# Swap by swap: a minibinder for a phage gp6-like connector protein

The target is the phage gp6-like head-tail connector protein from Pseudovibrio.

Target sequence: MSLIELEEVKQHLSISHSYDDVLLTSLIRTAETYAGRYLRCDFGVEFPDGVAEPIKTALSIHIHALYRGRSGETSTGTARLPPGYEVMMAPYRNLAG

Starting minibinder: SEAEKERLYVRVAKILFPVLMEVDNAKKPSLKEAKRLERAFKKAKRKADAIMNHLRDDSYYMPLYSIIANVIARLVKEKIAAKLN

This is the structural model for those sequences.
Amino acid sequence: MSLIELEEVKQHLSISHSYDDVLLTSLIRTAETYAGRYLRCDFGVEFPDGVAEPIKTALSIHIHALYRGRSGETSTGTARLPPGYEVMMAPYRNLAG
Amino acid sequence: SEAEKERLYVRVAKILFPVLMEVDNAKKPSLKEAKRLERAFKKAKRKADAIMNHLRDDSYYMPLYSIIANVIARLVKEKIAAKLN
Repeated sequence: MSLIELEEVKQHLSISHSYDDVLLTSLIRTAETYAGRYLRCDFGVEFPDGVAEPIKTALSIHIHALYRGRSGETSTGTARLPPGYEVMMAPYRNLAG
Repeated sequence: SEAEKERLYVRVAKILFPVLMEVDNAKKPSLKEAKRLERAFKKAKRKADAIMNHLRDDSYYMPLYSIIANVIARLVKEKIAAKLN
């Protein structure tokens, strides 16, 4: 179940080329898997018409952190979950339960 | 320090996130409601900008802030445009 489309991610991250589409698709699946475990919900059941924009924004922040996962050129620990992710996801953690 | 940068950015996220939720929850707002949301966003953005000024050259936190702010701006613009045309 896809929570965010590649084109939405590219819009959020201001990416206008296609050279990283395969990489971004892989990062999307990683971020979605993490979000599913974080929220403890079945997105197909809880969001049959798609996830809310705050969830998509949190996914995009996470994907951005993974995409820029170069050491030393950004802040220390940049590959870890971005701080704002938890703030955005917190209201949705109880939907399944 | 990095810990201080993280705290400032988290504070900004906490300022913007309620606005994002409010804008997204307003699925078919009237023009009046859409303009109120725009004003609420502009007020929140001014507060966030004041905080992010401490991070204006940061290559990690500034893009994260931009993603959040730009999503809200797009949603507000779309809701106003839907009521004008």

Every structure and binding outcome described here is a computed prediction, not a measurement.

## L20T

Q: What happens when L20, in the binder's first helix, becomes threonine?

A: L20T leaves predicted affinity about the same. Leucine rests against target P54 and T57, while the smaller, more polar threonine meets target E53 and P54. Binder I68 picks up the contact with T57, which may compensate. The starting design stays in place.

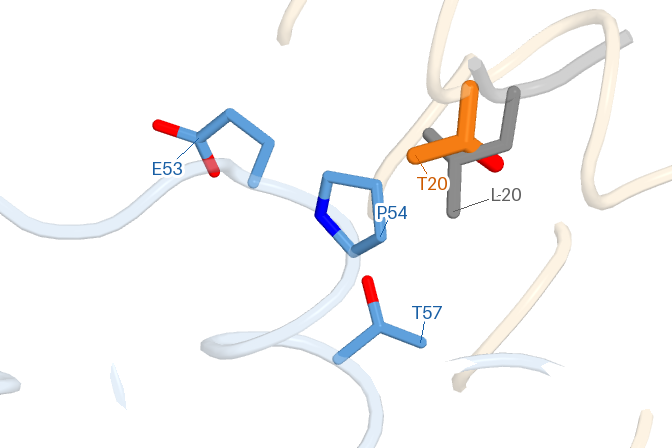
L20T beside target E53, P54 and T57, with the old side chain in gray, the new one in orange and target residues in blue. Each close-up shows one of several predicted models, with close polar atoms joined by dashes; the discussion ignores those that don't recur across predictions.

## L75K

Q: How does lysine fare in place of L75, in the binder's third helix?

A: L75K comes out level in the prediction and is set aside. Lysine lies against target E53, as leucine does, and adds a salt bridge to it. The cost of pulling charged groups away from water may offset their attraction.

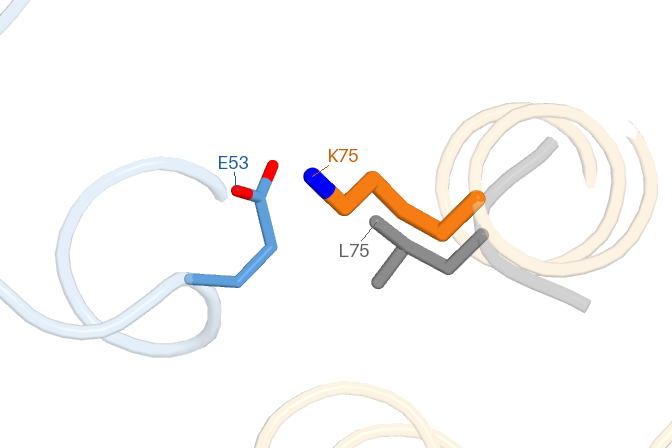
L75K next to target E53.

## K14E

Q: What does reversing the charge at binder K14 do?

A: K14E has no clear effect on predicted binding, so lysine stays. Both side chains reach from the first helix to target V87, suggesting that this contact uses their carbon stems more than their charged tips.

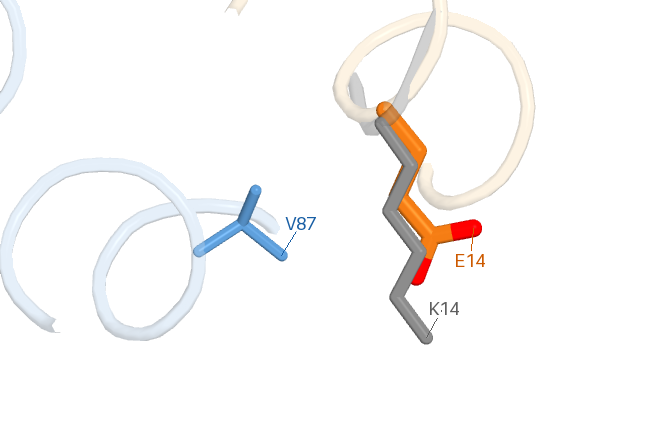
K14E with target V87.

## R74E

Q: And a charge reversal at R74, in the binder's third helix?

A: R74E ties with the best design so far in the prediction and is not kept. Arginine's salt bridge to target E53 disappears, and glutamate only grazes target Q11. Contacts shift elsewhere too, and a new hydrogen bond from binder S59 to target R68 may help cover the loss.

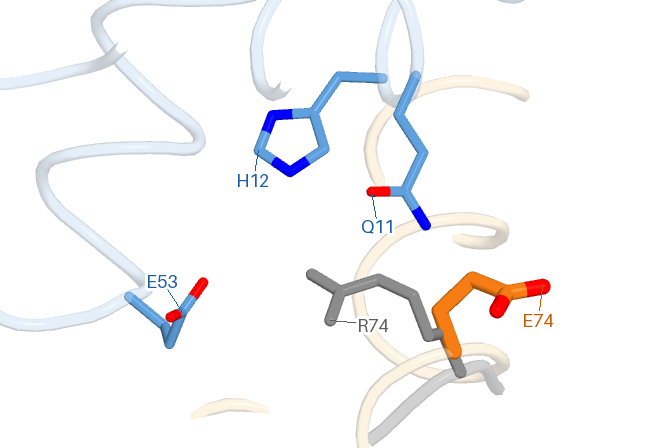
R74E among target Q11, H12 and E53.

## D24R

Q: What if D24, in the binder's first helix, becomes arginine?

A: D24R is predicted to impair binding severely and is dropped. Aspartate hydrogen-bonds to the backbone of target E53 and nestles against E53 and P54. With arginine, the binder cannot be placed reliably on the target. A long, positive side chain probably cannot reproduce that close backbone contact.

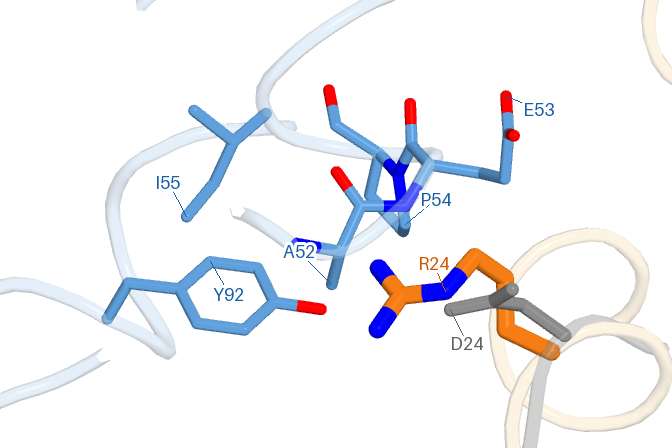
D24R laid onto the earlier design's pose, with target A52, E53, P54, I55 and Y92.

## E2I

Q: How does isoleucine compare with E2, at the start of the binder's first helix?

A: Predicted affinity holds steady with E2I. Neither residue keeps a consistent contact with the target here, so the extra hydrophobic surface has no obvious partner. Glutamate remains.

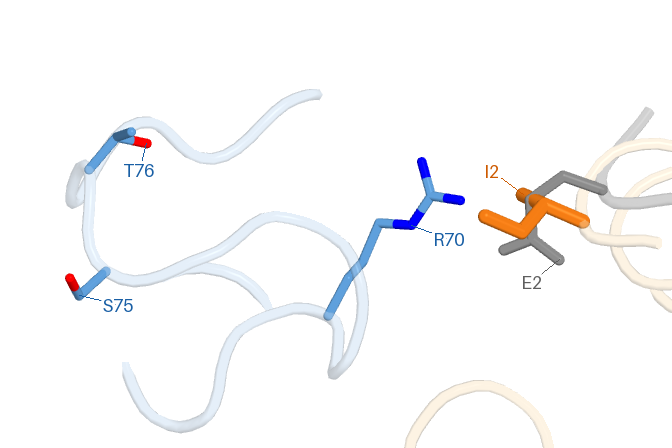
E2I with target R70, S75 and T76.

## R74M

Q: What does methionine do at binder position 74?

A: With R74M, predicted affinity decreases sharply, and arginine stays. Methionine cannot form the salt bridge to target E53, and the mutant has no dependable binding arrangement to inspect. Since R74E gives up the same bridge without penalty, that loss alone does not explain the result.

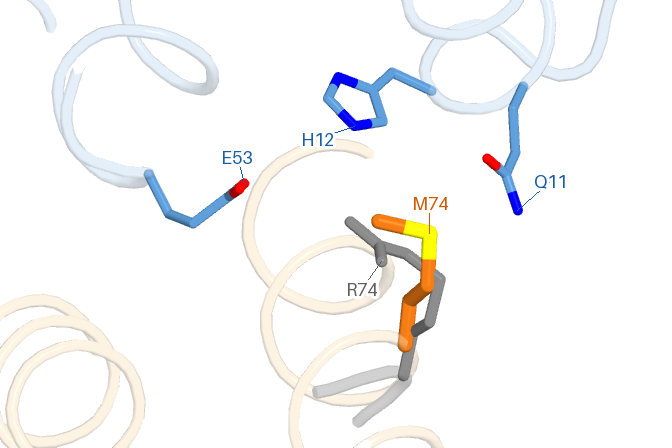
R74M near target Q11, H12 and E53.

## F17A

Q: What follows from trimming F17, in the binder's first helix, to alanine?

A: F17A is predicted to improve binding and becomes the best design so far. Phenylalanine spreads across target P54, V87, M88 and P91. Alanine touches only M88, but binder A13 now reaches target V87. The bulky ring may prop the helix away from this hydrophobic patch, whereas a methyl group lets it settle. Touching more residues need not mean fitting better.

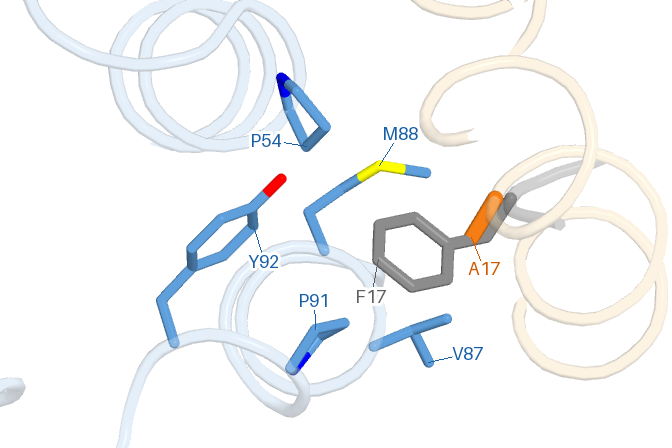
F17A facing target P54, V87, M88, P91 and Y92.

## K14R

Q: With F17A carried forward, what does arginine do at binder K14?

A: K14R makes no real difference to predicted binding and is left out. Arginine keeps lysine's contact with target V87, while a salt bridge between binder E6 and target R80 drops away. As with K14E, another long side chain seems to serve equally well.

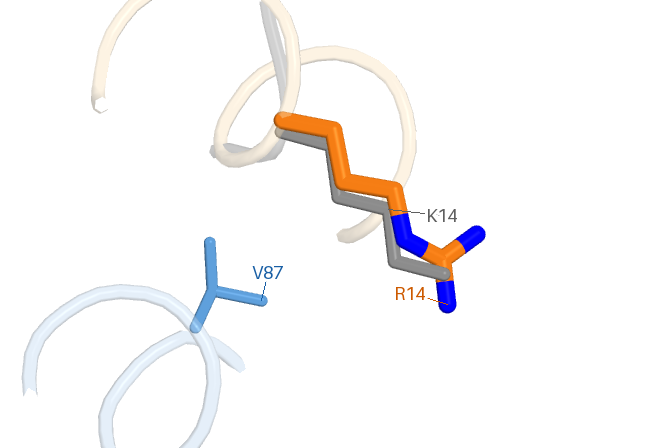
K14R beside target V87.

## V71K

Q: How does the binder's third helix respond to lysine in place of V71?

A: V71K comes out behind in the prediction, so valine is retained. Valine sits against target H12. Lysine keeps that contact, hydrogen-bonds to H12 and forms a salt bridge with target E53, while binder R74 loses its own bridge to E53. The new pairing thus replaces an existing one, and may not repay the cost of putting a charge where a compact hydrophobic group fits.

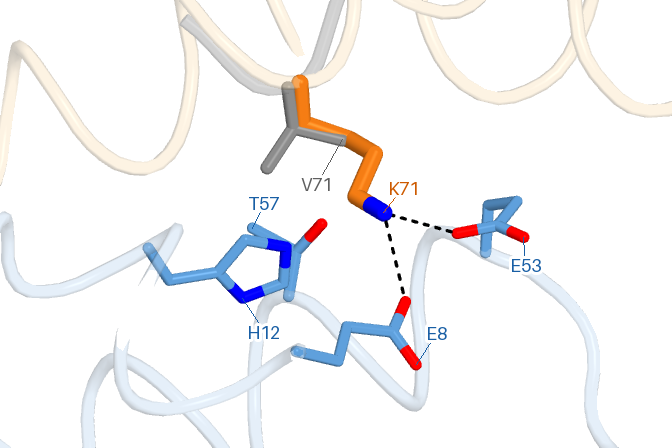
V71K with target E8, H12, E53 and T57.

## A81E

Q: What about glutamate at A81, near the end of the binder's third helix?

A: A81E is neutral in the prediction and is not adopted. Neither alanine nor glutamate makes a lasting contact with the target, so the added charge probably just faces water.

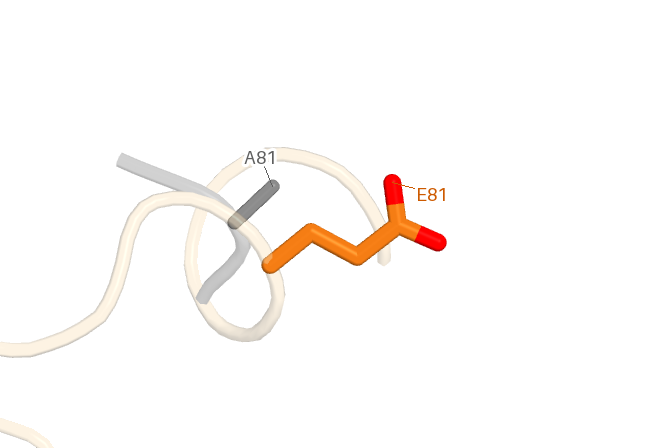
A81E, with no target residue close enough to be drawn.

## E6D

Q: What comes of shortening E6, in the binder's first helix, to aspartate?

A: Predicted binding is essentially unchanged by E6D. Both acids form a salt bridge with target R80 and lean on target P83, so the site appears to accommodate either length. Glutamate stays.

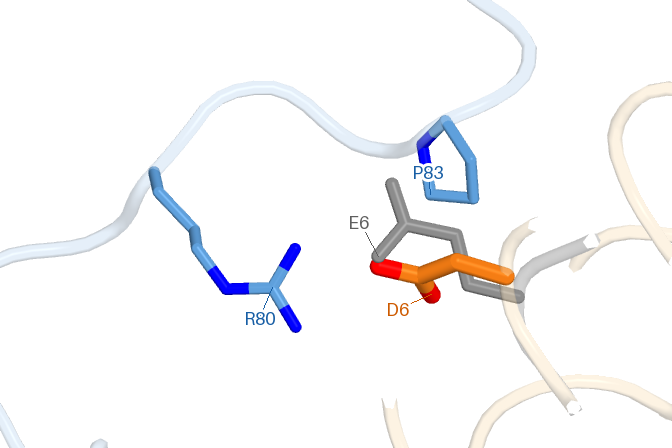
E6D alongside target R80 and P83.

## P63G

Q: What happens when P63, in the binder's third helix, becomes glycine?

A: P63G is predicted to boost binding and joins F17A in the best design so far. Proline presses against target H64, which glycine hardly brushes. New contacts appear elsewhere: the backbone of binder Y60 hydrogen-bonds to target H64, binder S59 hydrogen-bonds to target R68, and binder E2 forms a salt bridge with target R70. Y60 also leaves target P83. Removing the rigid ring may let this end of the helix adjust to its polar neighbours.

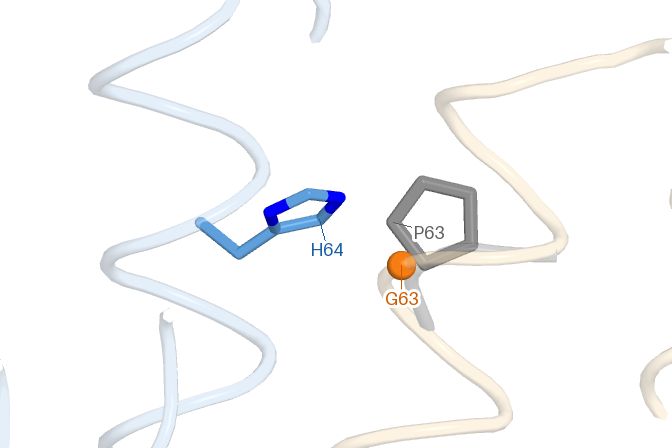
P63G next to target H64.

## E6R

Q: On this new background, how does a positive charge fare at binder E6?

A: E6R comes out even in the prediction and is passed over. The salt bridge to target R80 gives way to two positive charges close together. Arginine does keep the contact with target P83 and hydrogen-bonds to the backbone of target L81, which may balance the repulsion.

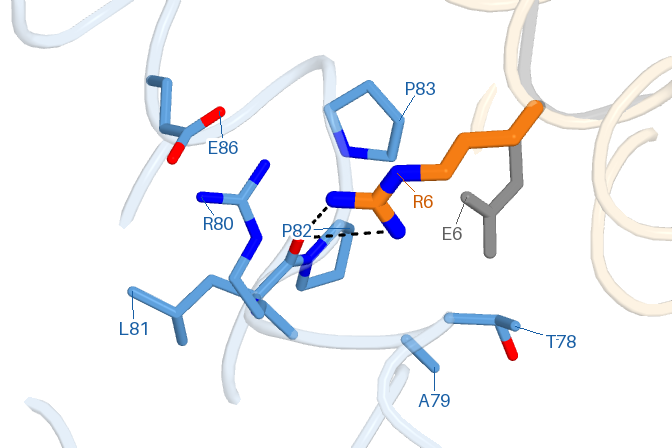
E6R with target T78, A79, R80, L81, P82, P83 and E86.

## E6M

Q: And uncharged methionine at the same binder position?

A: E6M leaves predicted affinity roughly where it is, and glutamate again remains. Methionine loses the bridge to target R80 and only skims target P83, while binder D58 pairs with target R70. Taken together, the swaps at position 6 suggest that the R80 bridge is dispensable.

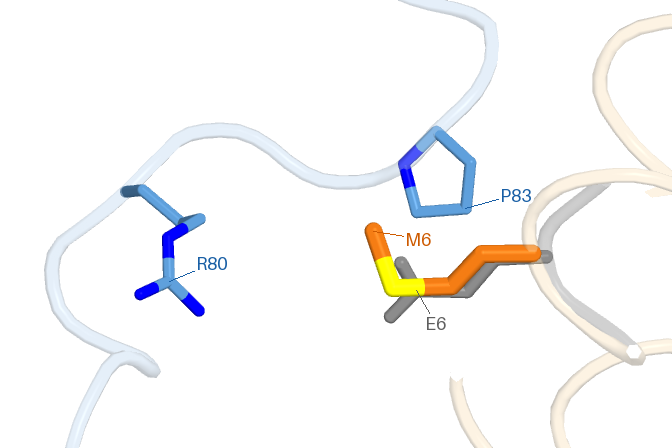
E6M near target R80 and P83.

## D58Y

Q: What does tyrosine do at D58, in the loop before the binder's third helix?

A: The prediction shows no appreciable change for D58Y, so it is not carried forward. Neither residue engages the target steadily, leaving the ring without a clear job. Elsewhere, binder I68 trades target I61 for T57.

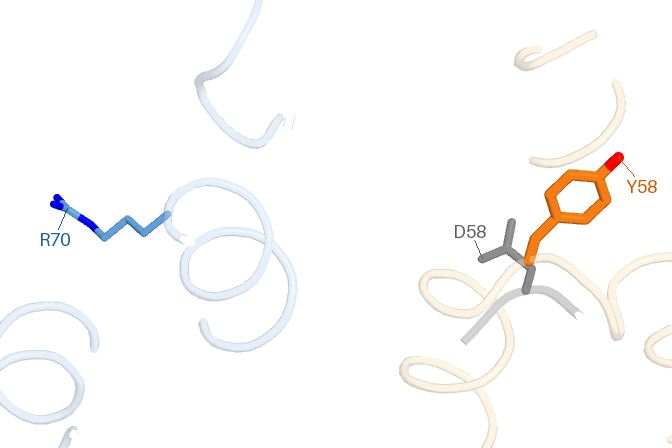
D58Y with target R70.

## R74M with F17A and P63G

Q: How does methionine at binder position 74 fare alongside F17A and P63G?

A: R74M is predicted to diminish binding greatly here too, and is dropped. Methionine lies against target Q11 instead of bridging to target E53, and binder I68 loses touch with target I61. Because arginine and glutamate are both tolerated, this position may need a charged, water-friendly side chain more than one particular salt bridge.

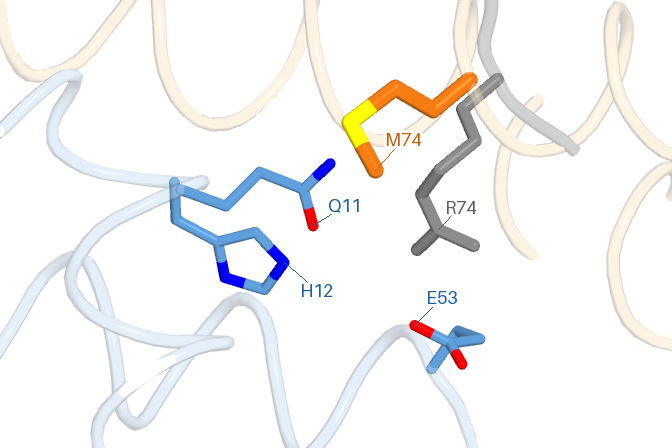
R74M among target Q11, H12 and E53.

## Y9M

Q: What if Y9, in the binder's first helix, becomes methionine?

A: Predicted affinity increases with Y9M, and the swap is kept. Tyrosine and methionine both rest on target P83, so the contacts do not explain the gain. One possibility is that a flexible, nonpolar chain fits the proline ring more comfortably.

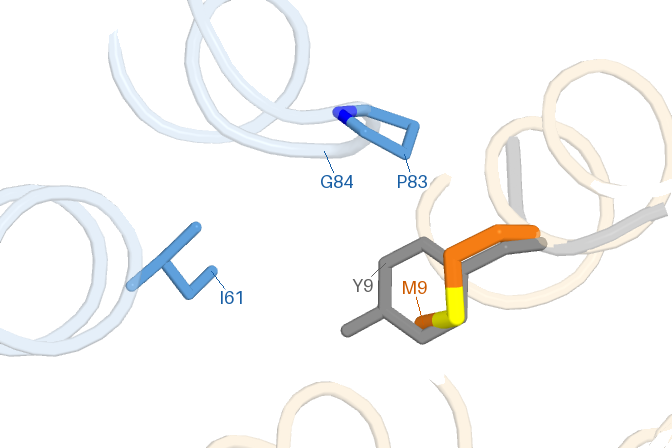
Y9M beside target I61, P83 and G84.

## The resulting design: Y9M, F17A and P63G

The best design overall carries these three swaps and comes out far ahead of the start in the prediction.

Final sequence: SEAEKERLMVRVAKILAPVLMEVDNAKKPSLKEAKRLERAFKKAKRKADAIMNHLRDDSYYMGLYSIIANVIARLVKEKIAAKLN

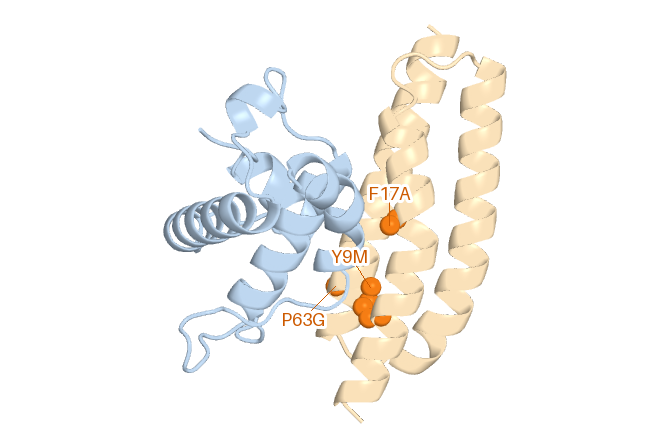
The whole final complex, with the target in pale blue, the binder in pale orange and the side chains that differ from the start as orange spheres.

## What this target wants from a binder

The predictions favor two helices laid across a largely hydrophobic surface. In the binder's first helix, M9 and V10 cover target P83, A13 and K14 meet target V87, A17 touches target M88, and L20 and M21 reach target P54 and P91, respectively. In the third helix, binder L64, I67 and I68 gather around target I61, while binder V71 sits on target H12.

Fit seems to matter more than bulk. On the binder, the predictions prefer methionine to tyrosine at position 9, alanine to phenylalanine at 17, and glycine to proline at 63. That glycine comes with polar contacts from binder Y60, S59 and E2 to target H64, R68 and R70.

The region around target E53 calls for the most care. The predictions favor keeping a short hydrogen-bond acceptor like aspartate at binder position 24, a compact hydrophobic residue at 71 and a charged one at 74. They argue against arginine at 24, lysine at 71 and methionine at 74. Binder positions 6 and 14 accept either charge, and an extra salt bridge, as at 75, is not enough on its own to raise predicted affinity.